The binder covers a largely greasy, aromatic surface on a rosid (+)-neomenthol dehydrogenase-like protein, possibly just one domain of it. This surface takes in one side of a helix, tyrosine-rich strands and loops running out to the C-terminus.

Target: MAESALNPGTKRIAVVTGANKGIGFEICRQLASNGVKVVLTARDVTRGNEAAEKLRGDGYSDVIFHQLDVADPASISSLADFIKTQFGKLDILVMQLRYPRSDSYCYCYSKE

Starting antibody Fv: VH: QVQLQQSGPDVVRPGVSVKISCKGSGYILTAQALHWVKQSHAKSLEWIGVIFPPFDLTKYNQKFKGKAAITVDKSSSTAYLELARLTSEDSAIYYCASFIMKDNTYYWGQGTSVTVSS VL: DIVLTQSPATLSVTPGDSVSLSCRASQTISSFLHWYQQKSHESPRLLIKYAYILESGIPSRFSGSGSGTDFTLSINSVETEDFGMYFCQQAFSVRLTFGAGTKLELK

Predicted structure:
């Protein structure tokens, strides 16, 4: 059941990379269920939009998609401009690191 | 090739501030996380904090809150560490280290010595 | 914070000896553990990344092993150039932490 106590004026803003599936997708769901506004990002626009729509359809209404390729500085800059324009802040950044043996790990930046 | 070039040694009096620079080349510093690390004469390494410039996200070791300020000048690809109200305990070598996501690892500057003496 | 405990604090050896240096984490950090060498008046030099991956340009006598909480740096047949400080660093958290180091010195 989705948490419905969201307040746009006081919500923390999160960006989650590689979030169209797997661990990133589950992190998006958990953040949204705790009243966080989530920008779900993925390299693939189609799969990313589908993932955000699935979360919204499951009752997590405060989830939007933005394209991101973490290896491309221009893509990072485009997302940063979007975040500044739309929200004026970012509180949580969850980045997935690729481990050489295909293990995944989330590398989290957050304000204290 | 990736390089982080730090400013030269500083000898300063107690009570003043110092600002150390770290200029990145061979990569886009402003797109990567950049850490500052203190090494005292006891050879211990202490993490000061990190900045992720695309979102101006910073995180500090609690020990250094109020002492250290980390900034980046995007136009010059240069990160800065400012240390306030210096005491002899701040005498150390300070390193910048950039985490480059493409390589999934850290690159270190050569270090900057700060000596606080009366 | 994730605490890294290195042992021993000092290793006194003769060139040609083989040694192992230990780093233990206070919680699991998977394989997100790096090993550095630092000689006097120099910046840290990365030797091993992600517990076991040898950095380019590092001699093959260096190797790393471990996962979870217990990690080992091994030097097979120590050479005179290997004397100095060795420390581990975890990168499991963005809040980096370092071990206190092991000094490798001539006996």

Every structure and binding outcome here is a computer prediction, not a measurement. Numbering is sequential along each chain. Binder residues carry VH or VL, and unprefixed residues are the target's. Each candidate is made from, and compared with, the template, meaning the best design so far.

## Candidate 1

Are VH F52W, VH N104W, VL Y52W and VL A91V likely to make the binder stickier? No, likely far less sticky, so the template stays. In the template, VH F52 rests on L93 and Y109, VH N104 hydrogen-bonds to the R98 backbone, VL Y52 bonds to R101, and VL A91 grazes Y105 and Y107. All four side chains grow, so crowding is plausible, but the candidate has no reliable modelled placement to confirm it.

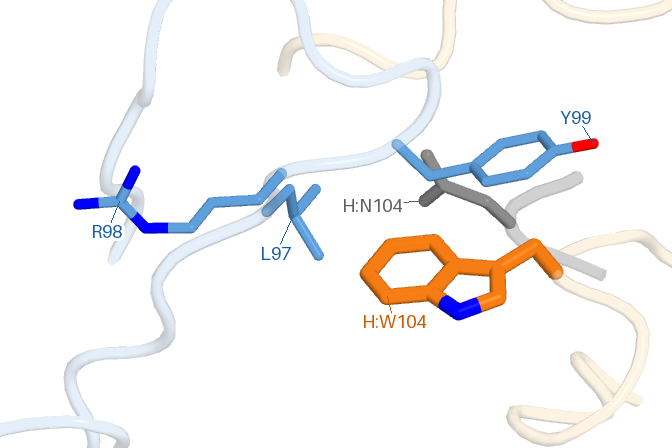
VH N104W near L97, R98 and Y99, with the old side chain gray, the new one orange and target residues blue. These views use one predicted model apiece and draw its polar contacts as dashes; the text follows the consensus of the predictions, so the two can differ.

## Candidate 2

Should we expect VL F32A to leave binding intact, or alter it? Alter it, for the better, and this becomes the template. The CDR-L1 phenylalanine lies against Y99 and Y105. Alanine keeps only Y105, while VH N104 now meets Y99. Removing the ring may give these tyrosines room to settle.

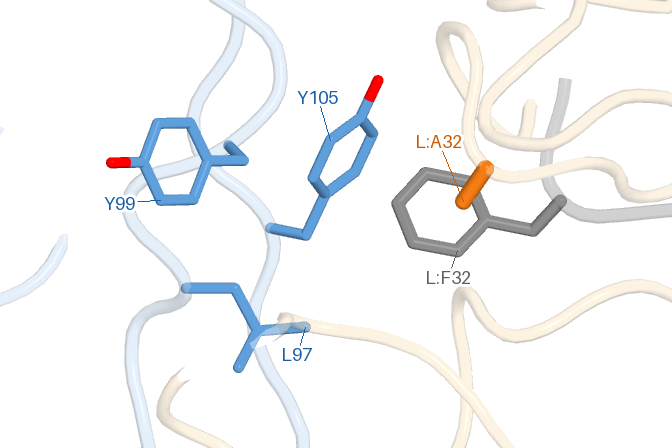
VL F32A beside L97, Y99 and Y105.

## Candidate 3

How would VH F55I, VL A32I, VL Y50M and VL L96T affect the interaction? They would weaken it greatly, the model predicts, and are dropped. In the template, VH F55 covers a hydrophobic patch of L79, A80, I83, L90 and L93. VL A32 and VL Y50 meet Y105, the latter also P100, while VL L96 has no lasting contact. Losing the rings could be costly, but with no dependable structure the cause stays open.

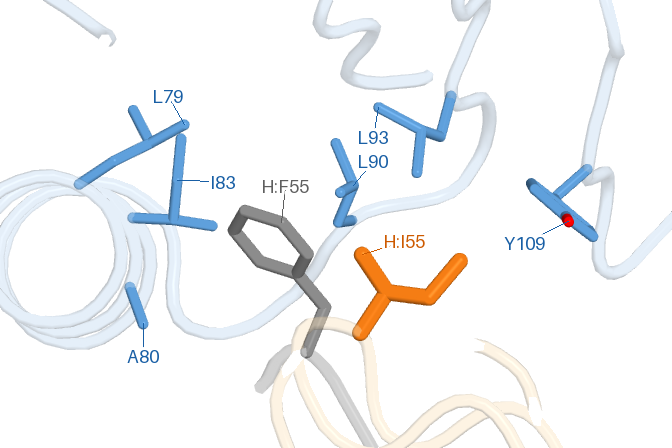
VH F55I with L79, A80, I83, L90, L93 and Y109.

## Candidate 4

Do VH I28V, VH F52Y, VH L57P and VL Y52F reduce the binder's hold? Yes, the predicted hold falls sharply, and the template stands. There, VH I28 touches P73, VH F52 and VH L57 share L93, and VL Y52 lies on P100 and R101. Proline might distort CDR-H2, though the candidate's position is too uncertain to tell.

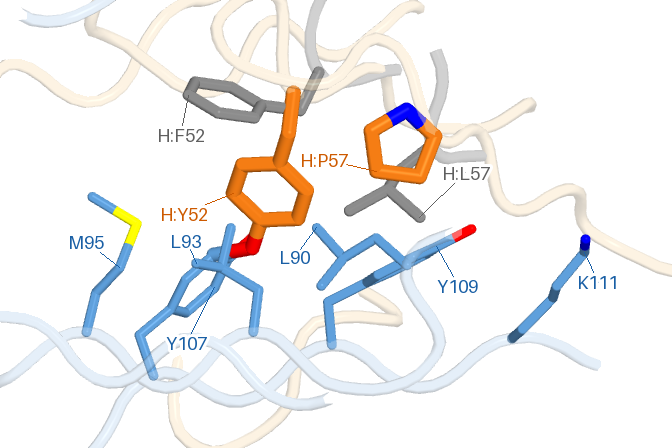
VH F52Y and VH L57P near L90, L93, M95, Y107, Y109 and K111.

## Candidate 5

Are VH F52T, VH K59S, VH F99W and VL S31Y likely to make the binder stickier? No, likely about the same, so none is kept. VH T52 preserves the phenylalanine's contacts, and VH S59 replaces a salt bridge to E112 with a hydrogen bond. VH W99 reaches M95 as well as L97, and VL Y31 trades a backbone bond to Y105 for contact with R101. Elsewhere, Y109 gains partners while P73 and I83 lose them, so the effects may cancel.

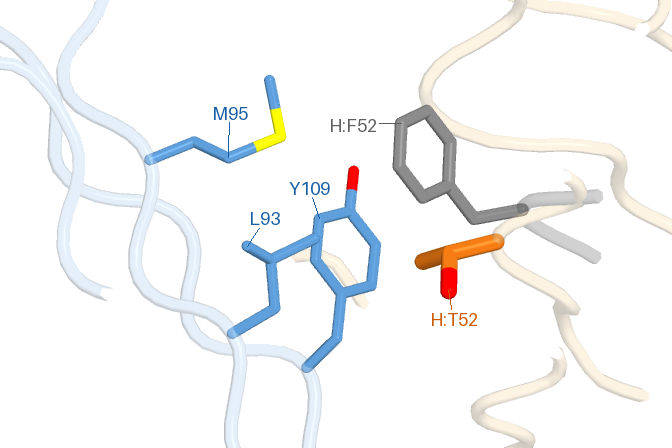
VH F52T against L93, M95 and Y109.

## Candidate 6

Should we expect VL S30Q to leave binding intact, or alter it? Leave it essentially intact, and the template remains. The CDR-L1 serine rests on Y105, whereas glutamine hydrogen-bonds to the S104 backbone, apparently an even exchange.

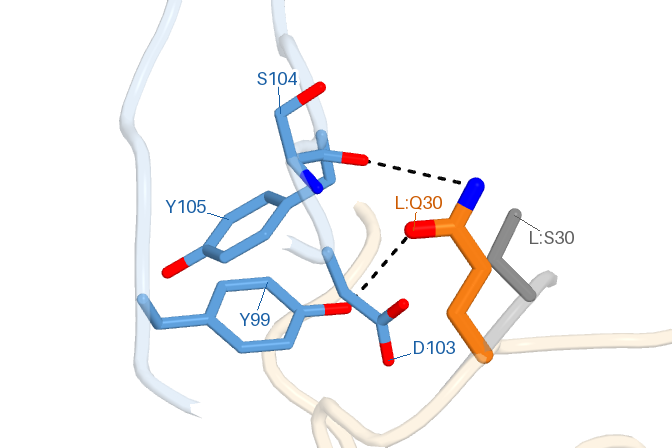
VL S30Q near Y99, D103, S104 and Y105.

## Candidate 7

How would VH K59V, VH F99P, VH Y106H and VL L96I affect the interaction? They are predicted to weaken it severely and are discarded. VH V59 cannot form the lysine's salt bridge to E112 and only brushes Y109 and S110. In CDR-H3, VH P99 gives up L97, and VH H106 loses the hydrogen bond to Y107. VL I96, like leucine, makes no lasting contact. The combined losses probably explain the drop.

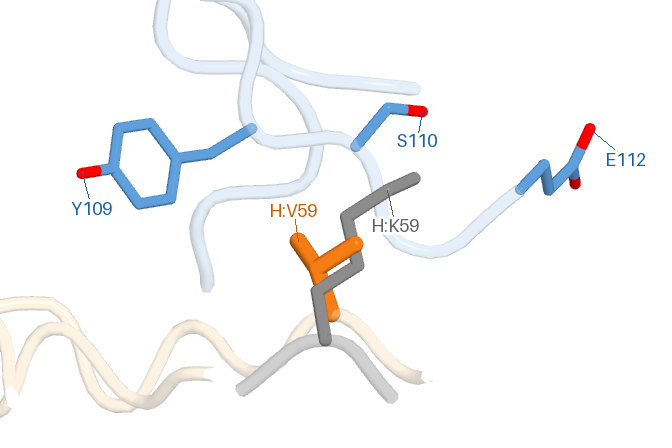
VH K59V beside Y109, S110 and E112.

## Candidate 8

Does VL L96V reduce the binder's hold? No, the predicted hold is about the same, and we keep the template. Neither CDR-L3 side chain steadily touches the target. VH F99 loses L97 and VH Y106 its bond to Y107, so those contacts may be dispensable here.

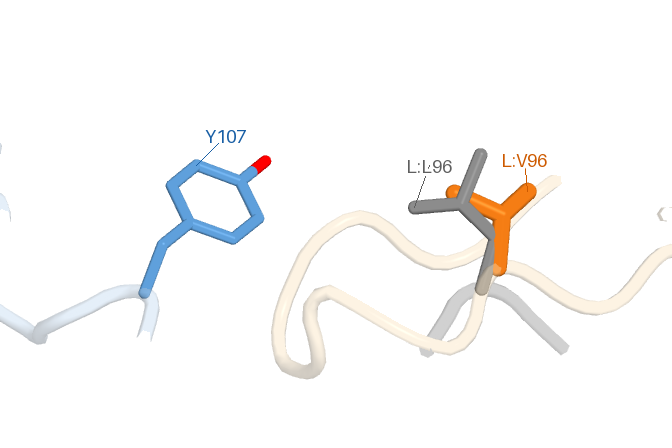
VL L96V near Y107.

## Candidate 9

Are VH I28F, VL S30R, VL Y52S and VL L96R likely to make the binder stickier? No, likely less sticky, so they are set aside. VH F28 leaves P73, and VL S52 keeps only a trace of the tyrosine's contact with P100 and R101. VL R30 swaps Y105 for a bond to the S104 backbone, and VL R96 reaches Y107. These additions seem not to repay the lost packing, which includes VH F55 on I83.

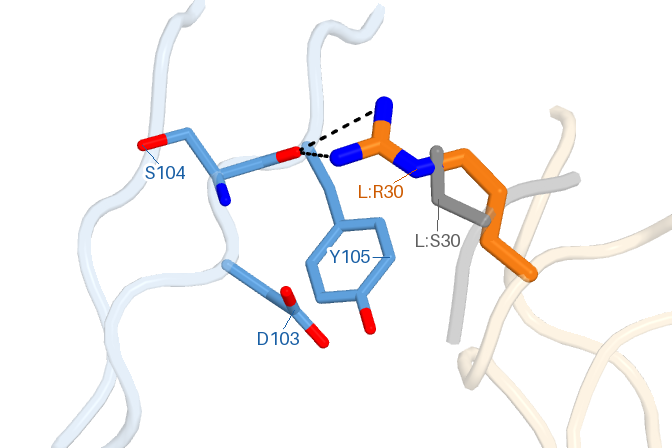
VL S30R with D103, S104 and Y105.

## Candidate 10

Should we expect VH L57A, VL Y50L, VL A91V and VL L96Y to leave binding intact, or alter it? Alter it, for the worse, so the template stays. VH A57 loses L90 and hardly reaches L93, while VL L50 moves from P100 and Y105 to Y99. Neither VL V91 nor VL Y96 engages the target. Thinner hydrophobic cover is a plausible cause.

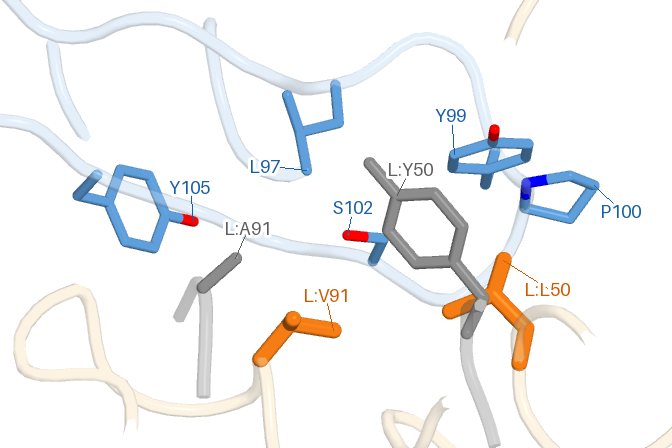
VL Y50L and VL A91V near L97, Y99, P100, S102 and Y105.

## Candidate 11

How would VH V50A, VH F55L and VH F99Y affect the interaction? They would weaken it greatly in the model, and none carries forward. The template's residues at these positions meet Y109, the patch around L79, and L97, respectively. Smaller or more polar replacements may suit those surfaces less, but no trustworthy arrangement emerges to show it.

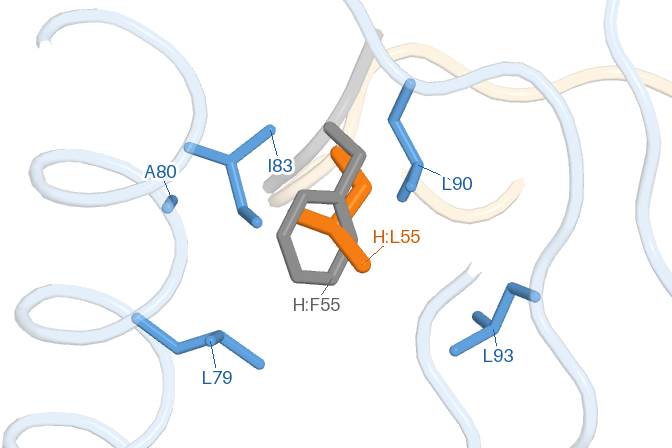
VH F55L with L79, A80, I83, L90 and L93.

## Candidate 12

Does VH N104Q reduce the binder's hold? No, the predicted hold becomes firmer, giving a new template. The CDR-H3 asparagine rests on Y99. Glutamine instead lies against L97 and hydrogen-bonds to the R98 backbone, as asparagine does in the starting design. Its extra methylene plausibly lets it pack and bond at once. VH A33 also regains Y109.

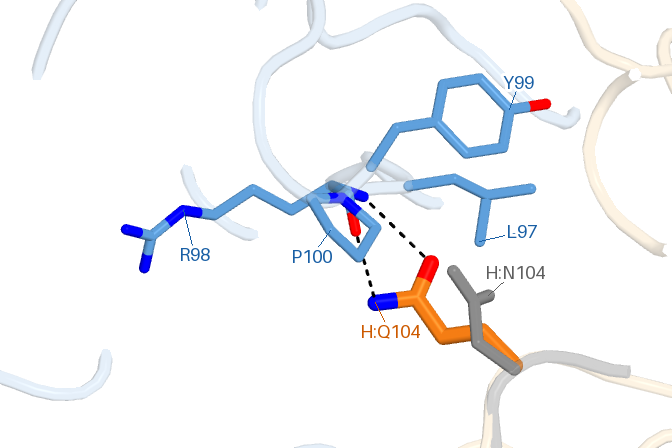
VH N104Q beside L97, R98, Y99 and P100.

## Candidate 13

Is VH A31G likely to make the binder stickier? No, likely less sticky, so alanine stays. Its methyl group sits on P73, while glycine merely grazes I76. VH F55 also loses I83, and VL V53's eventual neighbour aside, the light chain's hold on P100 thins. The missing methyl, or a floppier CDR-H1, may be responsible.

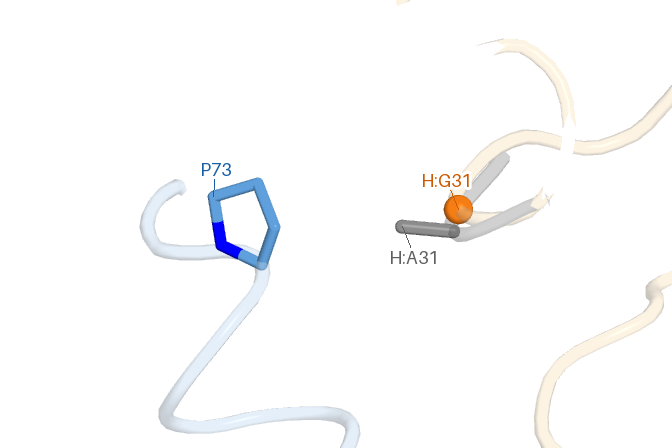
VH A31G next to P73.

## Candidate 14

Should we expect VL Y52D to leave binding intact, or alter it? Leave it roughly intact, so it is not adopted. The CDR-L2 tyrosine lies against R101, whereas aspartate forms a salt bridge with it and hydrogen-bonds to Y99. Charge pairing seems to substitute for ring packing, perhaps because the cost of shedding water offsets any gain.

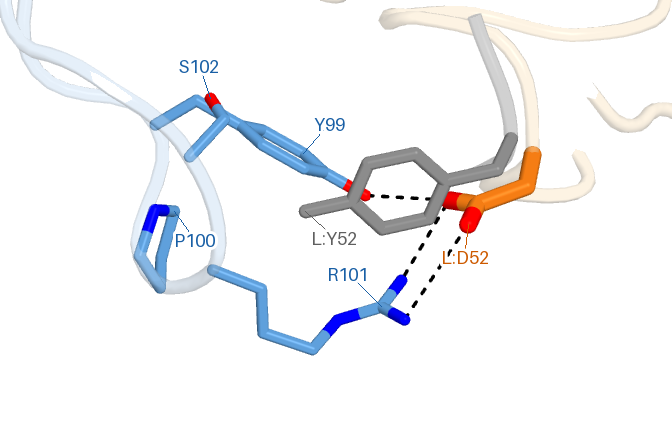
VL Y52D with Y99, P100, R101 and S102.

## Candidate 15

How would VH I28S affect the interaction? It likely would make little difference, and the template stands. Serine touches P73 just as isoleucine does, suggesting that this CDR-H1 position needs no large greasy side chain.

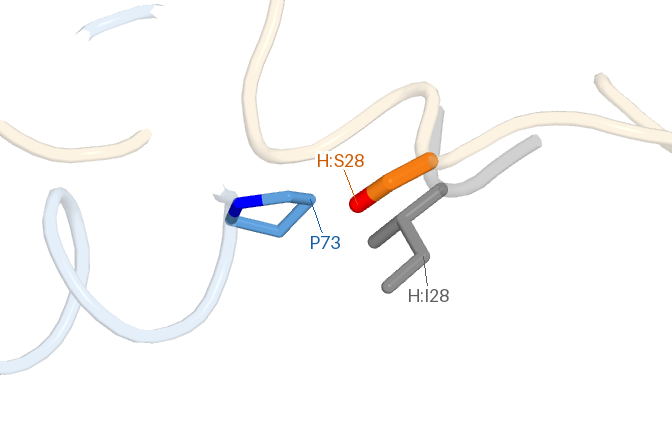
VH I28S next to P73.

## Candidate 16

Do VH T30A, VH A33I, VH M101L and VL S30G reduce the binder's hold? No, the predicted hold becomes firmer, and all four enter the template. VH I33 meets Y107, where alanine meets Y109. VH L101 keeps the methionine's contacts with V70 and M95 but not L97. VH A30 and VL G30 have no lasting target contact, and VH V50 and VL V94 lose Y109. A closer hydrophobic fit is possible, but the contacts do not clearly explain the gain.

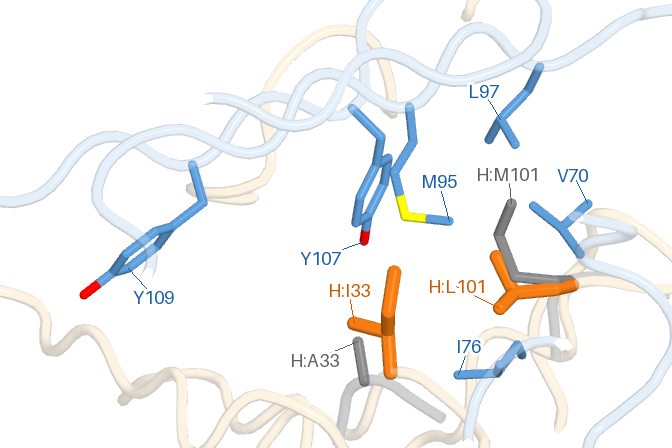
VH M101L and VH A33I among V70, I76, M95, L97, Y107 and Y109.

## Candidate 17

Are VL S31M, VL I53V and VL A91G likely to make the binder stickier? Yes, likely stickier, and all three are kept. VL M31 lies on Y99, where serine has no steady partner. VL V53 retains P100, and VL G91 skims Y105 and Y107 rather than Y99. VL Y50 also picks up P100, and VL V94 recovers Y109. Flexible methionine suits an aromatic face, though its share of the gain cannot be separated.

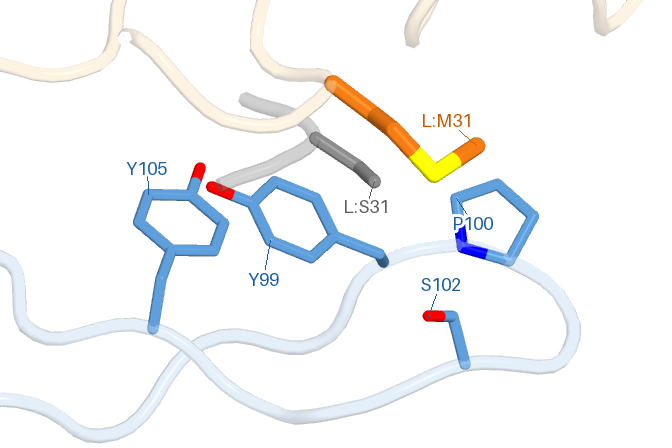
VL S31M near Y99, P100, S102 and Y105.

## What the target wants

Candidate 17 is the best design, with a confidently modelled interface and far better predicted binding than the start.

Final sequence: VH: QVQLQQSGPDVVRPGVSVKISCKGSGYILAAQILHWVKQSHAKSLEWIGVIFPPFDLTKYNQKFKGKAAITVDKSSSTAYLELARLTSEDSAIYYCASFILKDQTYYWGQGTSVTVSS VL: DIVLTQSPATLSVTPGDSVSLSCRASQTIGMALHWYQQKSHESPRLLIKYAYVLESGIPSRFSGSGSGTDFTLSINSVETEDFGMYFCQQGFSVRLTFGAGTKLELK

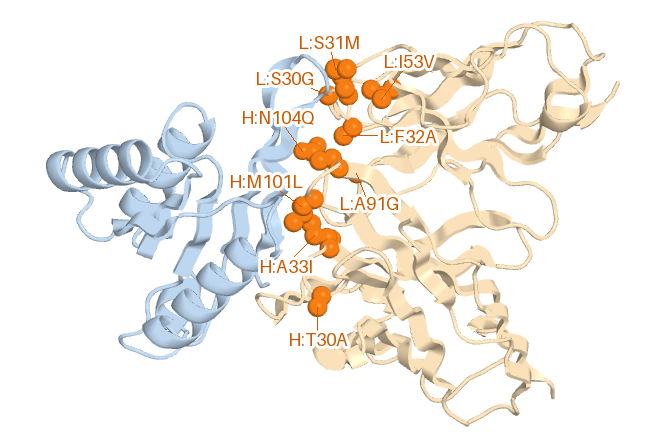
The final complex, with the target pale blue, the binder pale orange and side chains that differ from the start as orange spheres.

The predictions favor hydrophobic cover from VH: VH F55 on L79, A80, I83 and L90, VH F52 and VH L57 on L93, VH I33 on Y107, and VH L101 on V70 and M95. On the light chain, VL M31, VL Y50, VL F92 and VL V94 engage the tyrosines between Y99 and Y109. Polar links complete the interface, with VH K59 bonding to the S110 backbone and framework VH K65 pairing with E112.

Single changes give the clearest guidance. They favor small alanine over phenylalanine at VL 32, glutamine at VH 104 to reach L97 and the R98 backbone, and alanine over glycine at VH 31. VH 28, VL 30, VL 52 and VL 96 each tolerate a substitution. The predictions also argue against replacing VH F55 or VL Y50, or putting proline at VH 57 or VH 99, though those warnings come only from combined changes.